Shaping an antibody against a Clostridium butyricum amidase family protein

How can antibody loops grip a surface that mixes broad aromatic rings with polar loops? Rings need close packing, while polar groups need hydrogen-bond partners to replace the water they lose. This is the problem posed by our site on an N-acetylmuramoyl-L-alanine amidase family protein from Clostridium butyricum.

Target sequence: MKTGWHKDSDGKWYSLSQNGAMRTGWFRDNNEKWYLLNNSGAMVTGWIQNGNKWYYLNYDGSMAVDTTVNGYYVNKSGEWE

Starting antibody Fv: VH: EVQLQESGPGLVKPSETLSLTCTVSGFSLTSYSVSWVRQPPGKGLEWLGVMYSDGNTLYNSVFKSRLTISKDNSKNQVSLKLSSVTAADTAVYYCARLGRDTGVMDYWGQGTLVTVSS VL: DIVLTQSPDSLAVSLGERATINCRASESVTKSGRNYLHWFQQKPGQPPKLLIYRGSTRASGIPDRFSGSGSRTDFTLTISSLQAEDVAVYYCHQRTPGSLTFGGGTKVEIK

All structures and binding outcomes here are computed predictions, not measurements. Numbering is sequential along each chain. Antibody residues are marked heavy or light, and all others belong to the target.

Candidate 1 changes heavy Ser53 to Tyr and light Thr96 to Asn. The serine has no steady contact; the threonine touches Trp80 and hydrogen-bonds through its backbone to Tyr72. What does this do to binding?

Prediction: It enhances binding, and both substitutions carry forward. The asparagine keeps the backbone bond but leaves Trp80. The new tyrosine rests against Val69 and Asn70, while neighbouring heavy Tyr52 gains a hydrogen bond to Trp47 and contact with Tyr56 and Val69. This broader aromatic coverage probably helps.

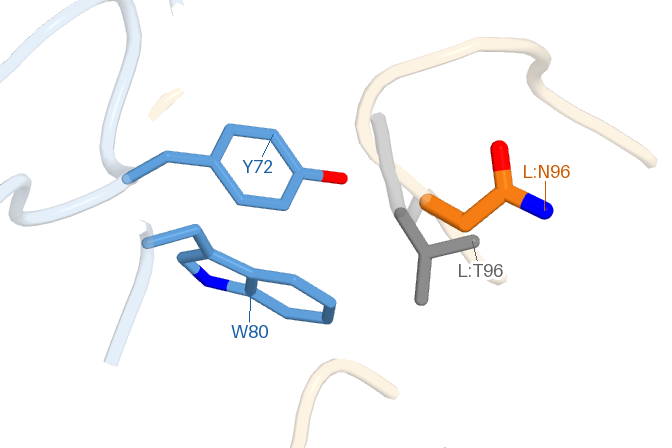
Light Thr96 to Asn beside Tyr72 and Trp80, with the old side chain gray, the new one orange and target residues blue. The close-ups each come from a single predicted structure, whose polar contacts are dashed; the description keeps to bonds found in a majority of the models.

Candidate 2 changes heavy Arg100 to Lys and light Arg95 to His. The first arginine grazes Thr68, Asn70 and Gly71; the second contacts Tyr72 and bonds to Asn70's backbone. How would you characterise the effect?

Prediction: Neutral, with binding about the same, so neither is kept. Histidine trades the Asn70 bond for a side-chain bond to Tyr72. Heavy Asn56 reaches Gly46, but heavy Tyr52 loses its recent gains, so the effects may cancel.

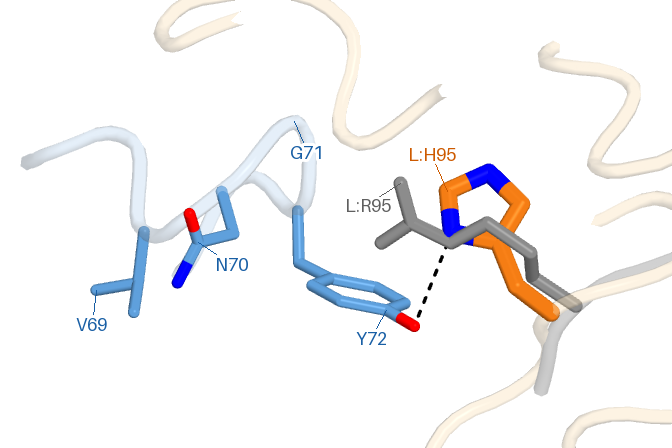
Light Arg95 to His, with target Val69, Asn70, Gly71 and Tyr72.

Candidate 3 changes heavy Asp54 to Arg and light Tyr36 to Gln. The aspartate hydrogen-bonds to Tyr56 and Tyr59's backbone; the tyrosine lies against Tyr72 and Trp80. True or false: this strengthens binding?

Prediction: False; binding gets far weaker. No reliable pose emerges, though reversing a charge and removing a ring could disrupt both patches.

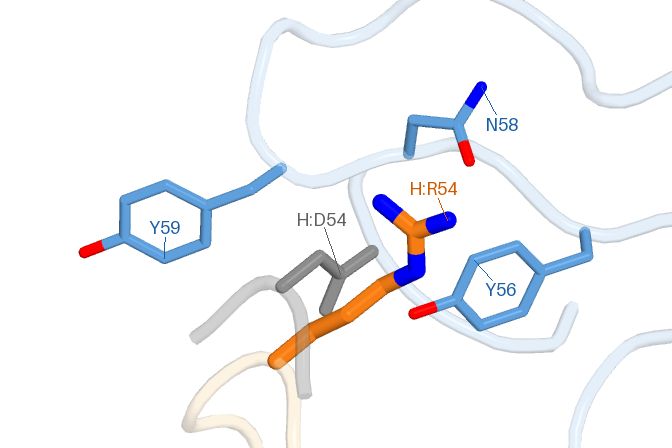
Heavy Asp54 to Arg, with target Tyr56, Asn58 and Tyr59.

Candidate 4 changes light Lys31 to Phe and light Pro97 to Val. The lysine touches Trp80 and Glu81; the proline nestles among Trp47, Trp54, Tyr72 and Trp80. Does this strengthen binding?

Prediction: No, binding becomes much weaker. The antibody's placement is uncertain. Proline's compact, rigid ring may suit this aromatic cluster, but losing the lysine could also matter.

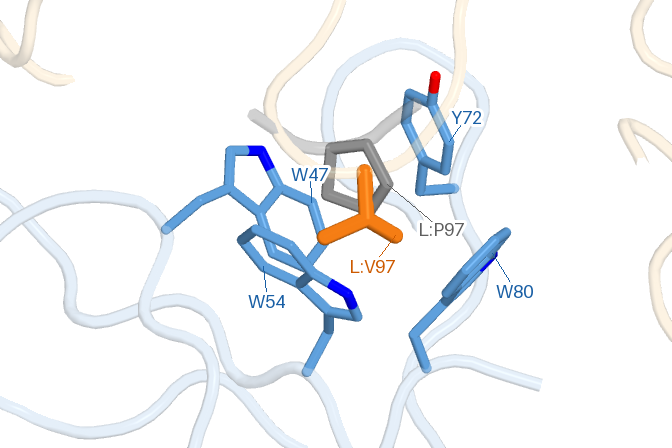
Light Pro97 to Val, overlaid on the earlier pose with target Trp47, Trp54, Tyr72 and Trp80.

Candidate 5 changes heavy Tyr53 to Lys and heavy Asn56 to Leu. The tyrosine covers Val69 and Asn70; the asparagine hydrogen-bonds to Thr45, Tyr56 and Leu57's backbone. Is this harmful or helpful?

Prediction: Very harmful. Lysine finds no steady partner, and leucine touches Thr45 and Tyr59 without the hydrogen bonds. Heavy Tyr52 also loses Trp47 and Tyr56, suggesting that this loop's contacts depend on one another.

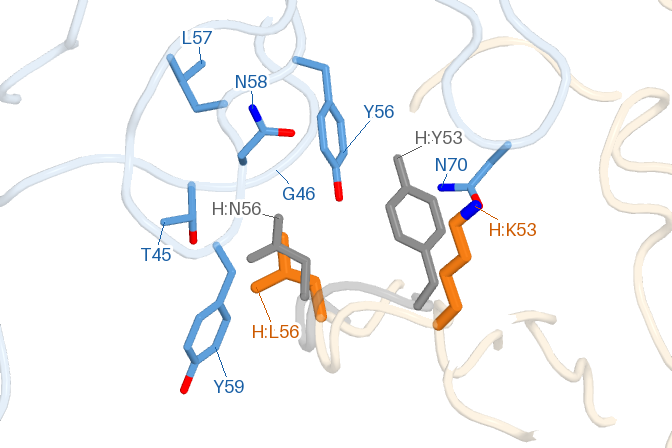
Heavy Asn56 to Leu and heavy Tyr53 to Lys, with target residues including Thr45, Tyr56, Tyr59 and Asn70.

Candidate 6 changes heavy Ser33 to Leu, light Tyr36 to Val and light Arg95 to His. The serine and arginine bond to Asn70; the tyrosine meets Tyr72 and Trp80. Would ordering this give you a better binder?

Prediction: No, a far worse one. Without a dependable pose, the lost hydroxyl and aromatic ring are only suspects.

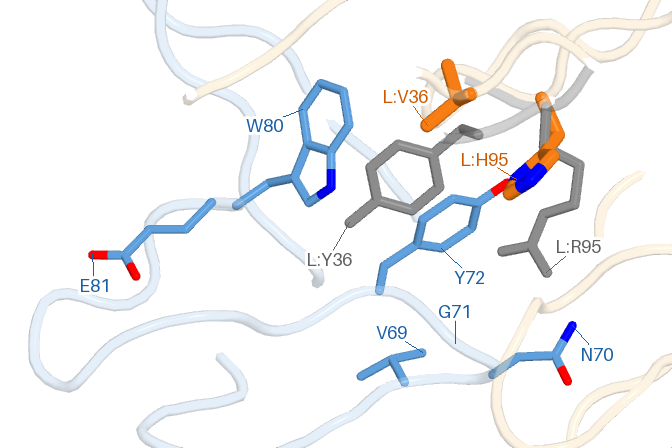
Light Arg95 to His and light Tyr36 to Val, with target residues including Asn70, Tyr72 and Trp80.

Candidate 7 changes heavy Gly99 to Arg, heavy Arg100 to Lys and light Gly98 to Lys. The heavy glycine lacks steady contact, the old arginine skims Thr68, Asn70 and Gly71, and the light glycine brushes Trp54. What happens to binding?

Prediction: It improves, and all three join the best design so far. Light Lys98 lies against Trp47 and Trp54, plausibly because tryptophan rings welcome long, positively charged side chains. Heavy Lys100 bonds backbone to backbone with Gly71, heavy Arg99 finds no steady partner, and heavy Tyr53 leaves Asn70. No single substitution can claim the gain.

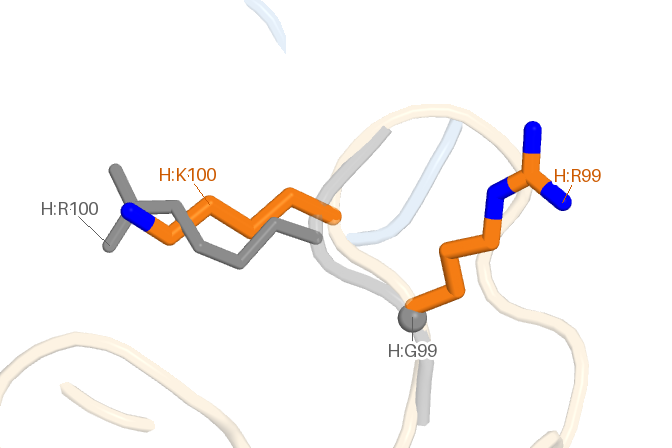
Heavy Arg100 to Lys and heavy Gly99 to Arg, with no target residue near enough to draw.

Candidate 8 changes heavy Tyr52 to Asp and heavy Thr102 to Ser. The tyrosine spans Trp47, Tyr56, Val69 and Asn70; the threonine grazes Asn70 and Gly71. How would you describe the effect?

Prediction: Strongly unfavourable for binding. Aspartate hydrogen-bonds to Tyr56 and Asn70, but apparently cannot replace the ring's packing. Serine's contacts stay faint, and light Arg95 loses its Asn70 bond.

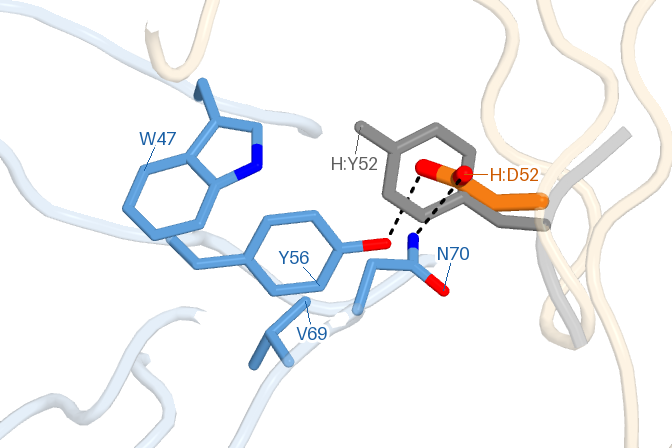
Heavy Tyr52 to Asp, with target Trp47, Tyr56, Val69 and Asn70.

Candidate 9 changes heavy Gly103 to Tyr and light Tyr36 to Ser. The glycine brushes Asn70 and Gly71; the light tyrosine contacts Tyr72 and Trp80, hydrogen-bonding to the latter. True or false: binding improves?

Prediction: False; it weakens greatly. The complex cannot be modelled confidently. Crowding at the former glycine or lost aromatic packing could be responsible.

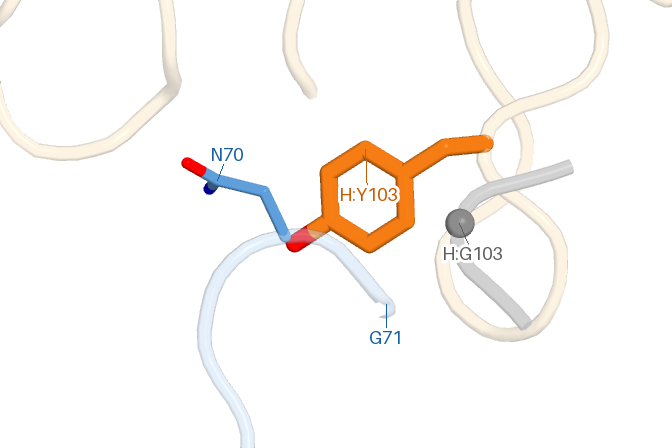
Heavy Gly103 to Tyr, with target Asn70 and Gly71.

Candidate 10 changes heavy Asp101 to Tyr, light Asn96 to Leu and light Lys98 to Phe. The aspartate skims Thr68 and Gly71, the asparagine's backbone bonds to Tyr72, and the lysine meets Trp47 and Trp54. Does binding strengthen?

Prediction: No, it weakens. The new tyrosine stays peripheral, leucine adds Trp80, and phenylalanine keeps only Trp54. Light Tyr36 loses its Trp80 bond and light Pro97 leaves Trp54, losses that may outweigh gains elsewhere.

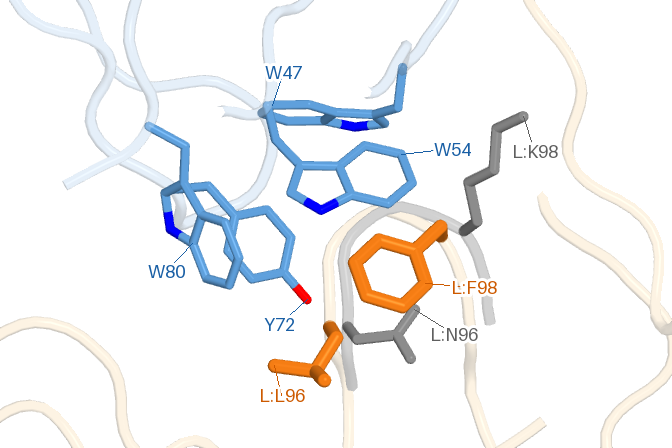
Light Lys98 to Phe and light Asn96 to Leu, with target Trp47, Trp54, Tyr72 and Trp80.

Candidate 11 changes heavy Tyr52 to Ala and heavy Gly103 to Asn. The tyrosine bridges Trp47, Tyr56, Val69 and Asn70; the glycine just reaches Asn70 and Gly71. Does this harm or help the complex?

Prediction: It harms it severely. No trustworthy pose remains, perhaps because alanine cannot fill the ring's space, though the asparagine may contribute.

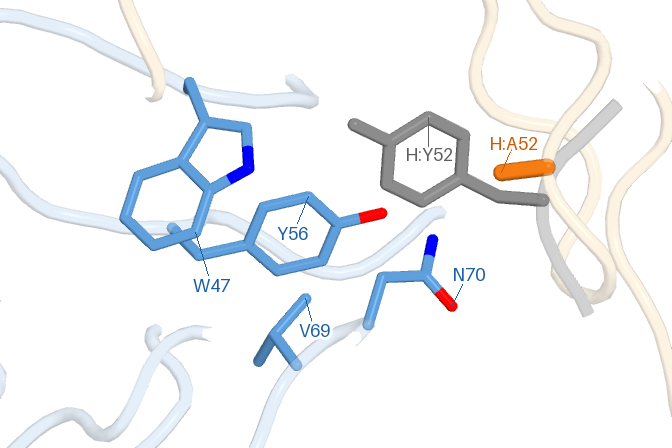
Heavy Tyr52 to Ala, with target Trp47, Tyr56, Val69 and Asn70.

Candidate 12 changes light Arg95 to His and light Leu100 to Arg. The old arginine engages Tyr72 and Asn70's backbone; the leucine has no steady contact. Would this be a better binder to order?

Prediction: Yes, a better binder, and both substitutions are kept. Histidine rests against Tyr72 with a side-chain hydrogen bond, replacing the earlier bonds, while the new arginine has no steady partner. The contacts do not explain the gain, and this histidine also appeared in neutral and far worse candidates.

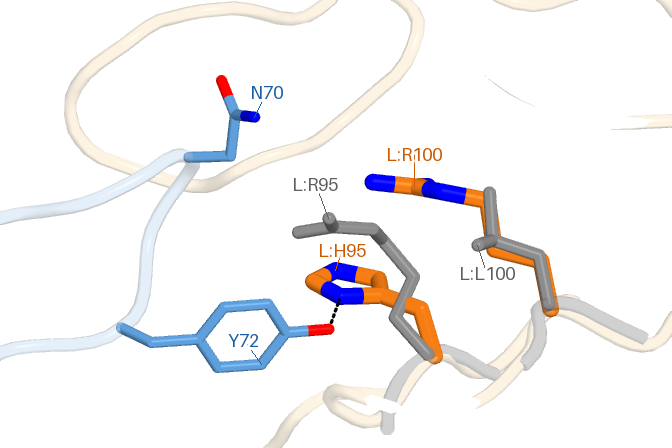
Light Arg95 to His and light Leu100 to Arg, with target Asn70 and Tyr72.

Candidate 13 changes heavy Tyr52 to His, heavy Asp101 to Asn and light Lys31 to Phe. The tyrosine holds its patch around Trp47, the aspartate grazes Thr68 and Gly71, and the lysine touches Trp80 and Glu81. What does this do to binding?

Prediction: It greatly impairs binding. Histidine only bonds to Asn70, asparagine stays marginal, and phenylalanine keeps just Trp80. Light Tyr36 also loses its hydrogen bond. Reduced packing is a likely cause.

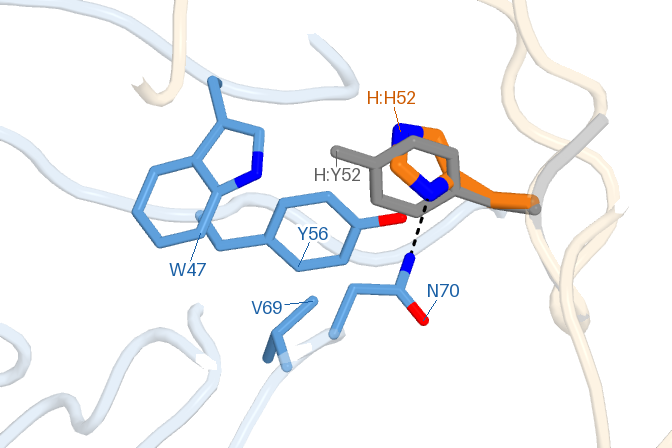
Heavy Tyr52 to His, with target Trp47, Tyr56, Val69 and Asn70.

Candidate 14 changes heavy Asp54 to Tyr, light Ser32 to Lys and light Pro97 to Arg. The aspartate bonds to Tyr56 and Tyr59, the serine brushes Glu81, and the proline occupies the aromatic cluster. How would you judge the effect?

Prediction: Unfavourable; binding suffers badly. The pose is unresolved, but larger side chains may not fit where aspartate and proline sat.

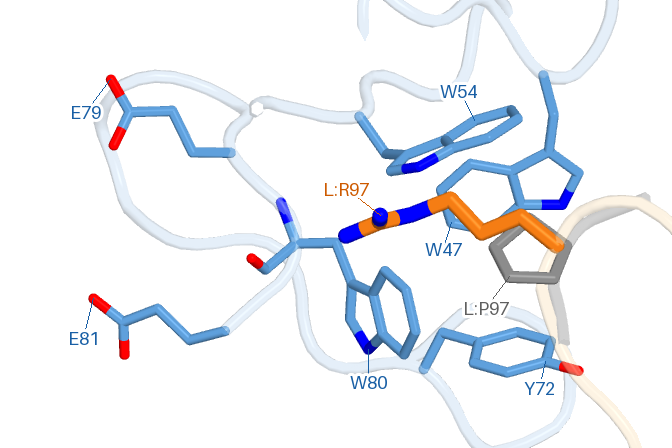
Light Pro97 to Arg, overlaid on the earlier pose with target residues including Trp47, Trp54, Tyr72 and Trp80.

Candidate 15 changes heavy Ser33 to Asp, heavy Tyr53 to Thr and light Asn96 to Gln. The originals contact Asn70, Val69 and Tyr72, respectively. True or false: binding strengthens?

Prediction: False; it falls sharply. Aspartate and glutamine preserve the hydrogen bonds, and others form nearby. However, heavy Thr53 and heavy Tyr52 both miss Val69, and heavy Leu98 leaves Asn70. Extra bonds seemingly cannot offset lost packing.

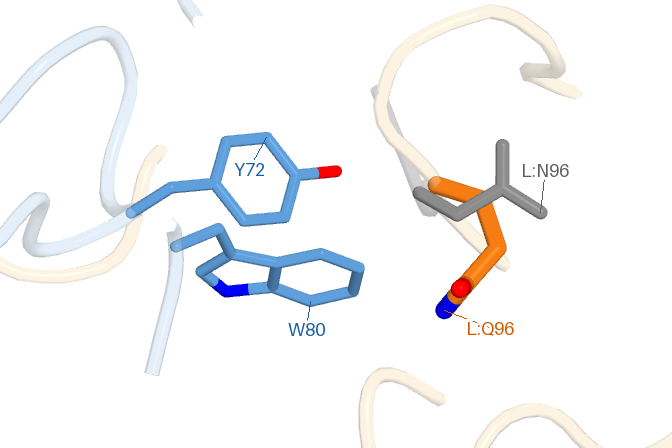
Light Asn96 to Gln, with target Tyr72 and Trp80.

Candidate 16 changes heavy Thr102 to Ser and light Asn96 to Asp. The threonine skims Asn70 and Gly71; the asparagine's backbone bonds to Tyr72. Does this strengthen binding?

Prediction: No, binding gets far weaker. Those contacts persist and light His95 adds a backbone bond to Tyr72, so contacts offer no explanation. The added negative charge is one possibility.

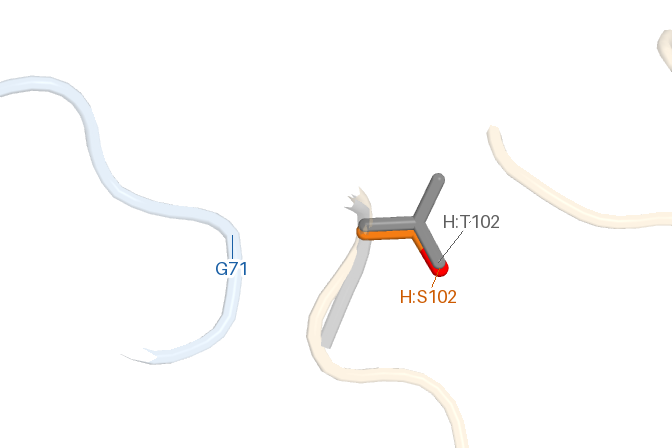
Heavy Thr102 to Ser, with target Gly71.

The best design overall is candidate 12, predicted to bind far better than the start. It carries heavy Tyr53, Arg99 and Lys100, together with light His95, Asn96, Lys98 and Arg100.

Final sequence: VH: EVQLQESGPGLVKPSETLSLTCTVSGFSLTSYSVSWVRQPPGKGLEWLGVMYYDGNTLYNSVFKSRLTISKDNSKNQVSLKLSSVTAADTAVYYCARLRKDTGVMDYWGQGTLVTVSS VL: DIVLTQSPDSLAVSLGERATINCRASESVTKSGRNYLHWFQQKPGQPPKLLIYRGSTRASGIPDRFSGSGSRTDFTLTISSLQAEDVAVYYCHQHNPKSRTFGGGTKVEIK

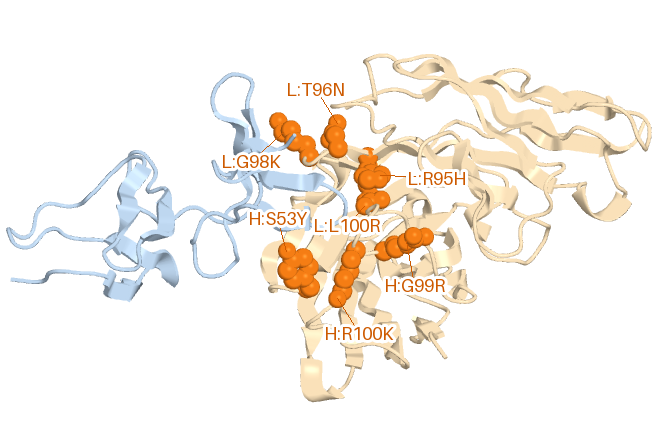
The final complex, with the target pale blue, the antibody pale orange and side chains that differ from the start as orange spheres.

What does this target want? Substitutions always came in groups, so each preference is an inference. The predictions favor rings against its aromatic surface: heavy Tyr52 across Trp47 and Tyr56, light Tyr36 against Tyr72 and Trp80, and compact light Pro97 within the cluster. Heavy Tyr53 extends the packing over Val69, while light Lys31 and light Lys98 lay long side chains beside tryptophans.

For the polar groups, the predictions favor small hydrogen-bonding partners: heavy Ser33 at Asn70, heavy Asp54 and heavy Asn56 around Tyr56, and light His95 and the backbone of light Asn96 at Tyr72. They argue against shrinking the interface tyrosines, putting bulk at heavy Asp54 or light Pro97, replacing light Asn96 with Leu, Gln or Asp, and trading well-placed polar side chains for hydrophobic ones.